Q: The target is a prophage protein from Campylobacter hyointestinalis.

Target sequence: MFVLSQNKVNSFFFDDVISFFDNNDIRNASNIIIQGKSHLTHKIDFIISKSKTQNERLIKLINTPNKDNLKATLFTFNDLEDRVYNTDNIIIFNDNQKIVTDDLLEATKQYNIKSLLWSKKEDFKDYLAA

Starting nanobody: EVQLVESGGGLVQPGGSLRLSCAASGGFGEFTVMGWFRQAPGKEREFVAAINPAYGRTAYADSVKGRFTISADNSKNTAYLQMNSLKPEDTAVYYCAKREFFSLPDWGQGTLVTVSS

A: Every structure and binding effect described here is computed, not measured.

Q: Numbering sequentially along each chain, what happens with isoleucine in place of Glu100 and methionine in place of Phe102, in the nanobody's CDR3?

A: This is expected to hurt badly, and the variant has no reliable placement on the target. Glu100 only grazes the target, but Phe102 rests against its Lys114 and Tyr127. Losing that ring may matter, though the edits cannot be separated.

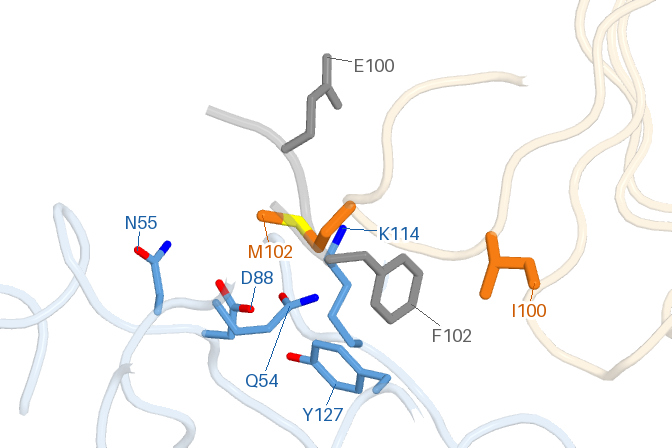
Ile100 and Met102 near the target's Lys114 and Tyr127, with old side chains gray, new ones orange and target residues blue. Only one of the repeated predictions is pictured each time, with dashes for its possible hydrogen bonds; some don't hold up in repeat predictions, and the text doesn't count them.

Q: What about glycine in place of Glu100 and isoleucine in place of Phe101?

A: These too are expected to hurt greatly, leaving the binding position uncertain. Phe101 lies against the target's Asp88, Asn112, Ile113 and Lys114. A branched side chain may cover that patch poorly, and glycine may loosen the loop.

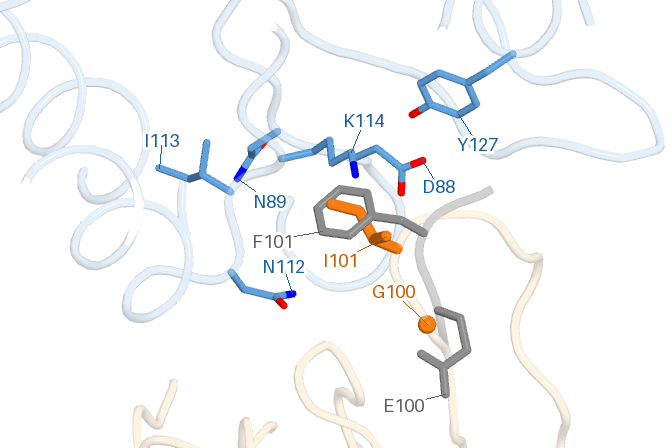
Gly100 and Ile101 with the target's Asp88, Asn112 and Lys114.

Q: And leucine in place of Glu30 in CDR1, with tryptophan in place of Thr58 in CDR2?

A: The pair is expected to hurt severely, with no dependable complex. Glu30 sits near the target's like-charged Glu106 but forms a salt bridge with its Lys109, which leucine cannot do. Thr58 has no steady contact, so contacts say little about the tryptophan.

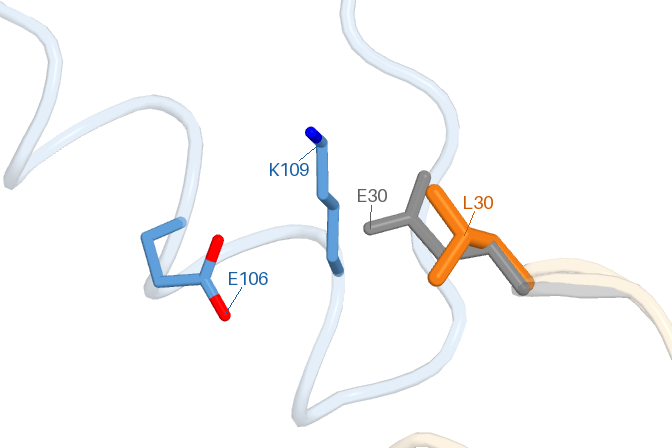
Leu30, overlaid on the earlier pose, with the target's Glu106 and Lys109.

Q: How does isoleucine in place of Ala59 in CDR2 fare, with tyrosine in place of Phe102?

A: It is expected to help, and this variant becomes the working design. Ile59 touches the target's Glu81, as alanine does. Tyr102 keeps a ring against the target's Lys114 and Tyr127 and a backbone hydrogen bond to Gln54, adding another to Asp88. Either edit could supply the gain.

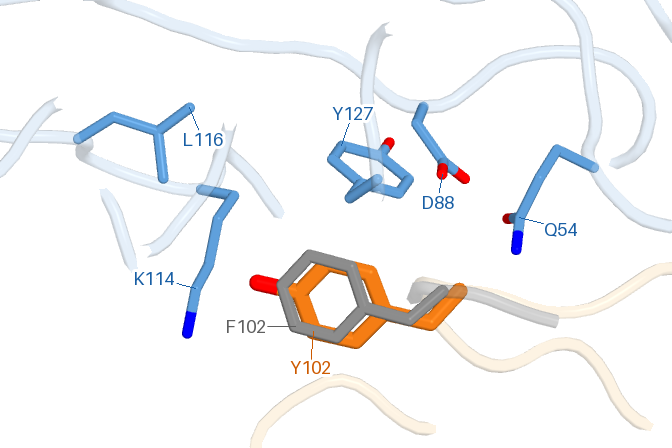
Tyr102 replacing phenylalanine among the target's Gln54, Asp88, Lys114 and Tyr127.

Q: What comes of lysine in place of Arg99 and glutamine in place of Phe101, both in CDR3?

A: They are expected to hurt a great deal, and no clear binding arrangement emerges. Arg99 leans on the target's Tyr85, hydrogen-bonds to the backbone of Val84 and Thr87, and forms a salt bridge with Asp88. Lysine preserves the charge, whereas glutamine gives up the ring at 101, arguably the larger disturbance.

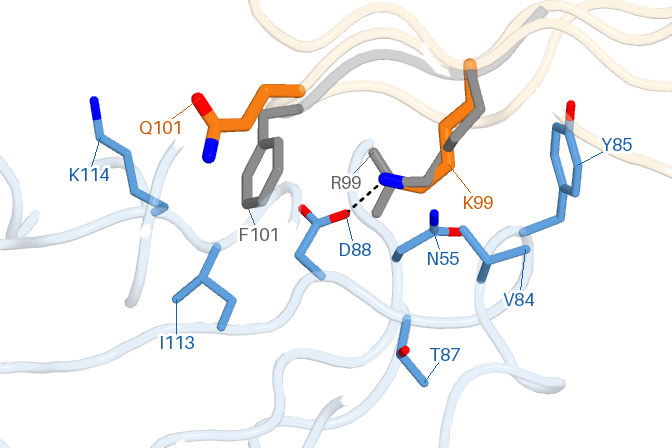
Lys99 and Gln101 with the target's Tyr85, Asp88 and Lys114.

Q: Take asparagine in place of Thr32 in CDR1 and valine in place of Ala50 in CDR2.

A: That is expected to hurt, so the working design stays. Asn32 loses threonine's faint touch on the target's Asn112, while Val50 brushes Val84 as well as Tyr85. Elsewhere, the nanobody's Trp107 reaches Tyr85, but its Phe31 leaves Asn112 and its Leu104 leaves the target's Lys50. This suggests a small, unfavorable shift in seating.

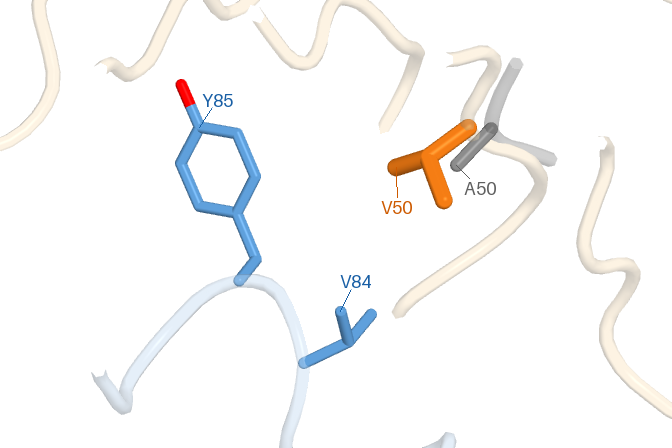
Val50 replacing alanine beside the target's Val84 and Tyr85.

Q: What about methionine in place of Ala97 and tyrosine in place of Phe101, in CDR3?

A: Together they are expected to help, and both join the working design. Tyr101 stays against the target's Asp88, Asn112 and Lys114, loses Ile113, and gains hydrogen bonds to the backbone of Asn89 and Asn112. Met97 touches the target's Tyr85 less than alanine does, and the nanobody's Val33 loses that contact. A ring bearing a hydroxyl is the likelier benefit, though it is not tested alone.

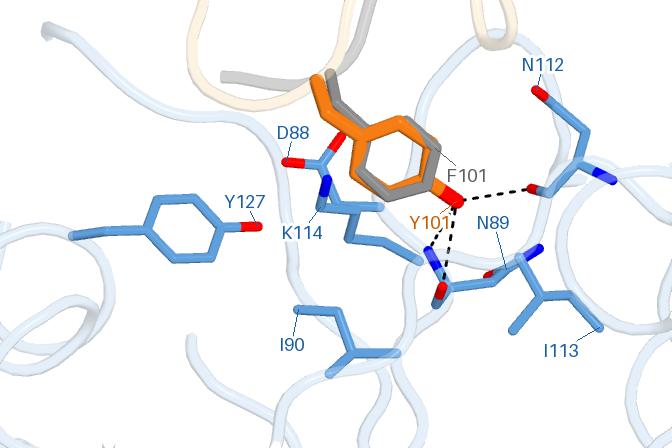
Tyr101 replacing phenylalanine near the target's Asp88, Asn89, Asn112 and Lys114.

Q: Suppose there is glutamine in place of Tyr101 and lysine in place of Tyr102.

A: The variant is expected to hurt badly and cannot be placed reliably. Both rings that flank the target's Lys114 disappear. Flexible side chains probably cannot replace those flat surfaces, and Lys102 could bring like charges together.

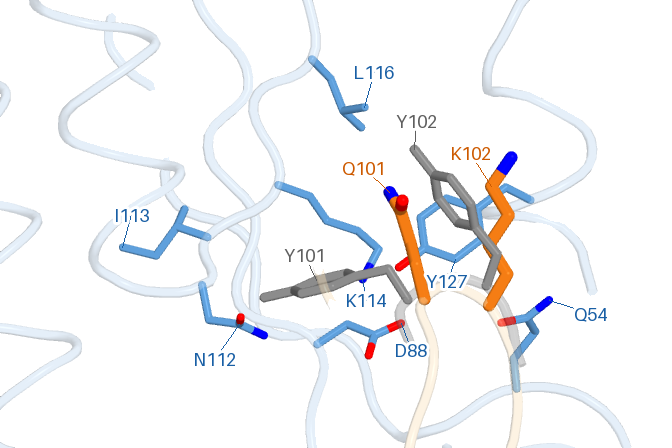
Gln101 and Lys102 with the target's Asp88, Lys114 and Tyr127.

Q: And arginine in place of Tyr55 in CDR2, with isoleucine in place of Arg99?

A: Expected to hurt, and by a wide margin, with the docking unresolved. Tyr55 hydrogen-bonds to the target's Glu106 and lies along Lys109 and Gln110, where arginine might be repelled by the lysine. Isoleucine cannot reproduce Arg99's salt bridge to the target's Asp88.

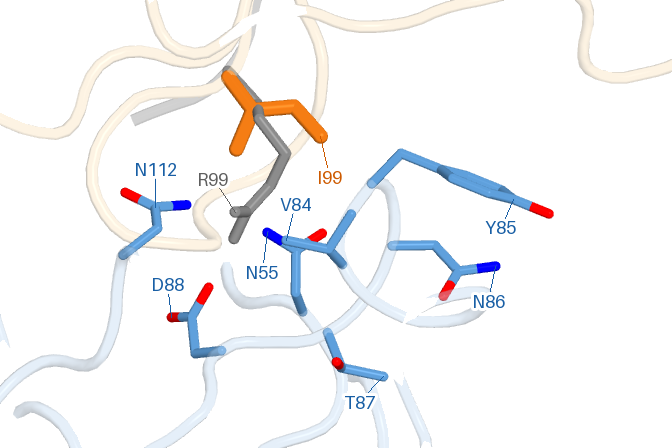
Ile99, overlaid on the earlier pose, with the target's Tyr85, Thr87 and Asp88.

Q: How about glutamate in place of Arg57 in CDR2 and tyrosine in place of Leu104 in CDR3?

A: These are expected to hurt heavily, leaving no trustworthy complex. Arg57 hydrogen-bonds to the target's Asn78, rests on Tyr111 and forms a salt bridge with Glu81, which glutamate would likely repel. Leu104 nestles against the target's Thr53, Gln54 and Asn55, where a ring may not fit.

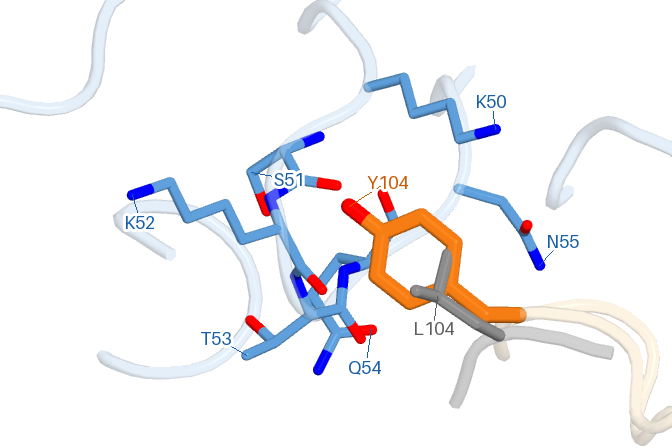
Tyr104, overlaid on the earlier pose, beside the target's Lys50 to Asn55.

Q: What follows from lysine in place of Tyr55 and phenylalanine in place of Tyr102?

A: The combination is expected to hurt sharply, and its placement is uncertain. Phenylalanine at 102 already meets the target's Lys114 and Tyr127 in the starting design, so suspicion falls more on Lys55, which swaps a ring for a positive charge beside the target's Lys109.

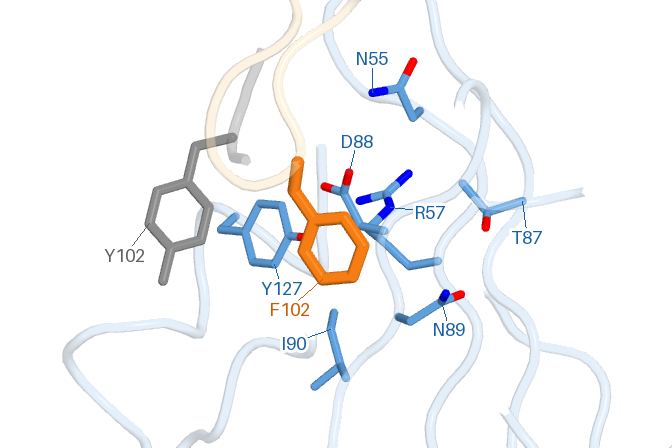
Phe102, overlaid on the earlier pose, with the target's Asn55, Asp88 and Tyr127.

Q: What of leucine in place of Phe31 in CDR1, together with lysine in place of Tyr55?

A: This is also expected to hurt greatly, with no settled binding position. Phe31 spans the target's Lys109, Asn112 and Lys114, and leucine offers less surface. Since Lys55 also appears in the previous variant, the leucine's own effect is unclear.

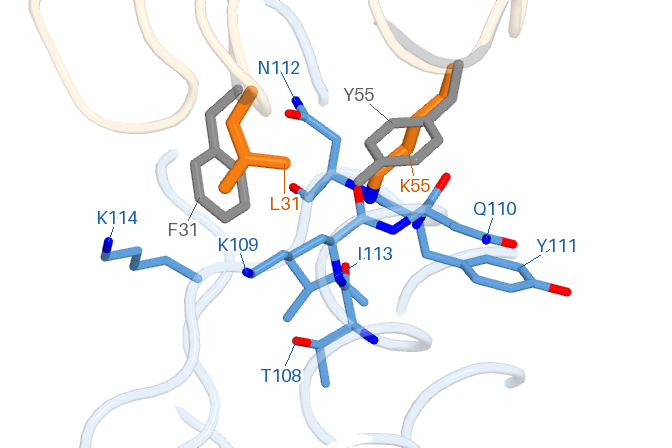
Leu31 and Lys55, overlaid on the earlier pose, with the target's Lys109, Gln110, Asn112 and Lys114.

Q: And tryptophan in place of Thr58 with phenylalanine in place of Leu104?

A: They are expected to hurt severely, and no credible complex forms in the model. Thr58 only skims the target's Glu81, while Leu104 fits against its Thr53 to Asn55. Added bulk could be the trouble at either position.

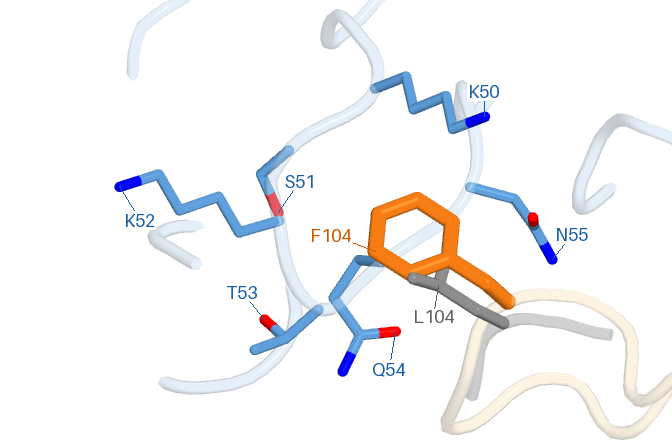
Phe104, overlaid on the earlier pose, beside the target's Thr53, Gln54 and Asn55.

Q: What happens with phenylalanine in place of Tyr55 and serine in place of Tyr101?

A: The change is expected to hurt badly, leaving the docking in doubt. Phenylalanine lacks the hydroxyl to bond with the target's Glu106. Serine has one, but is probably too short to reach the backbone of the target's Asn89 and Asn112, and it offers no ring.

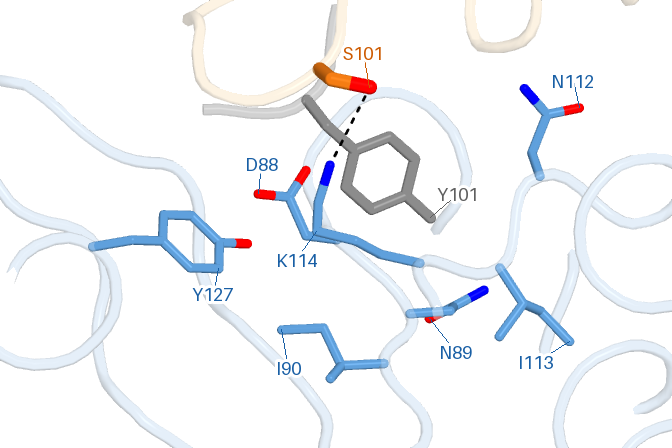
Ser101 replacing tyrosine near the target's Asp88, Asn89, Asn112 and Lys114.

Q: Consider glutamine in place of Glu30 and glutamine in place of Phe31.

A: That pair is expected to hurt a great deal, with no reliable placement. It removes both the charge paired with the target's Lys109 and the ring lying against it. Any relief from repulsion by the target's Glu106 apparently fails to compensate.

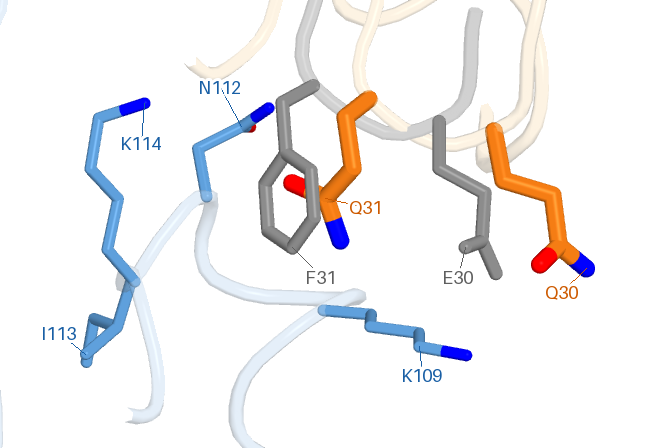
Gln30 and Gln31 with the target's Lys109, Asn112 and Lys114.

Q: What about lysine in place of Arg99 and glutamine in place of Ser103, in CDR3?

A: These are expected to help, and the working design takes both. Lys99 retains the contact with the target's Tyr85, the bond to Thr87's backbone and the salt bridge with Asp88, but drops the bond to Val84, which the nanobody's Ile59 also stops touching. Gln103 keeps serine's backbone hydrogen bond to the target's Asn55 and adds one to Gln54. Credit cannot be divided, but lysine is evidently tolerated here, pointing to Gln101 as the problem in their earlier pairing.

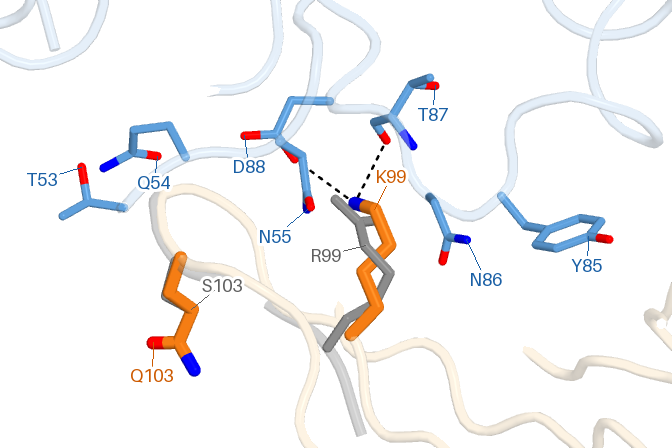
Lys99 and Gln103 with the target's Gln54, Asn55, Tyr85, Thr87 and Asp88.

Q: And proline in place of Lys99 with arginine in place of Tyr101?

A: They are expected to hurt greatly, and the complex becomes ill-defined. Proline removes the charge facing the target's Asp88 and may distort the loop. Arginine replaces a ring that lies against the target's Lys114, and could repel that residue.

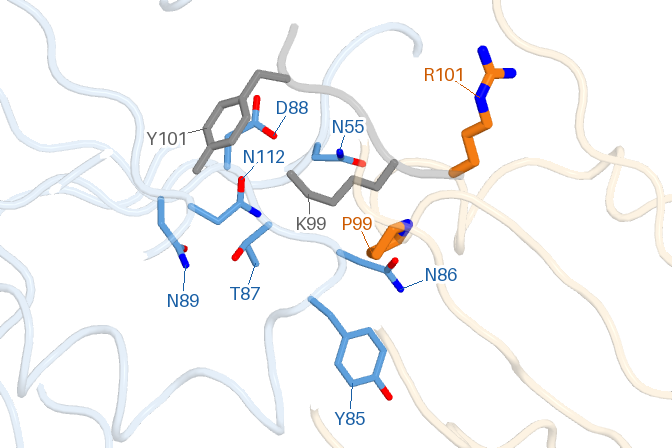
Pro99 and Arg101, overlaid on the earlier pose, with the target's Tyr85, Asp88, Asn89 and Asn112.

Q: Which design comes out best?

A: The working design with Ile59, Met97, Lys99, Tyr101, Tyr102 and Gln103. It is predicted to bind far better than the starting nanobody, with a confidently modelled interface.

Final sequence: EVQLVESGGGLVQPGGSLRLSCAASGGFGEFTVMGWFRQAPGKEREFVAAINPAYGRTIYADSVKGRFTISADNSKNTAYLQMNSLKPEDTAVYYCMKKEYYQLPDWGQGTLVTVSS

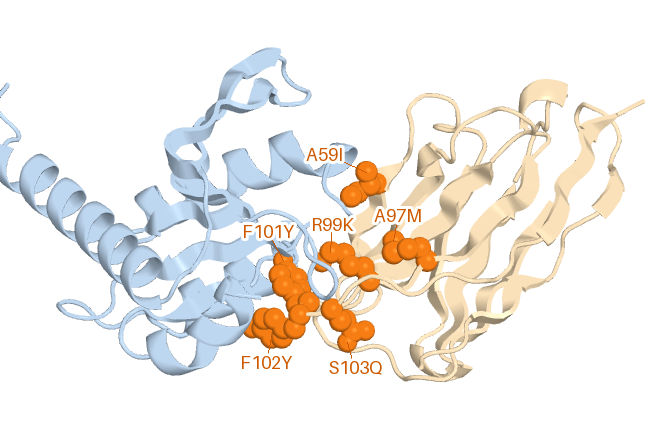
The whole final complex, with the target pale blue, the nanobody pale orange and the changed side chains as orange spheres.

Q: What does this target want from a binder?

A: The predictions favor aromatic rings at nanobody positions 31, 101 and 102, around the target's Lys114. Tyrosine is favored at both CDR3 positions, with Tyr101 also bonding to the target's backbone. They favor Tyr55 against the target's Glu106, Lys109 and Gln110, and complementary charges: Glu30 for the target's Lys109, Arg57 for its Glu81, and lysine or arginine at 99 for its Asp88.

At the edges, the nanobody's Gln103 and Leu104 follow the target's loop around Gln54, Asn52 bonds to the target's Asn112, and framework Phe37 and Phe47 meet its Tyr85.

The predictions disfavor losing those rings or salt bridges, a positive charge at 55, and bulky rings at 58 or 104. Replacing Glu100 also accompanies large predicted losses, despite its faint contacts. Because every edit comes paired with another, each single-position preference remains an inference.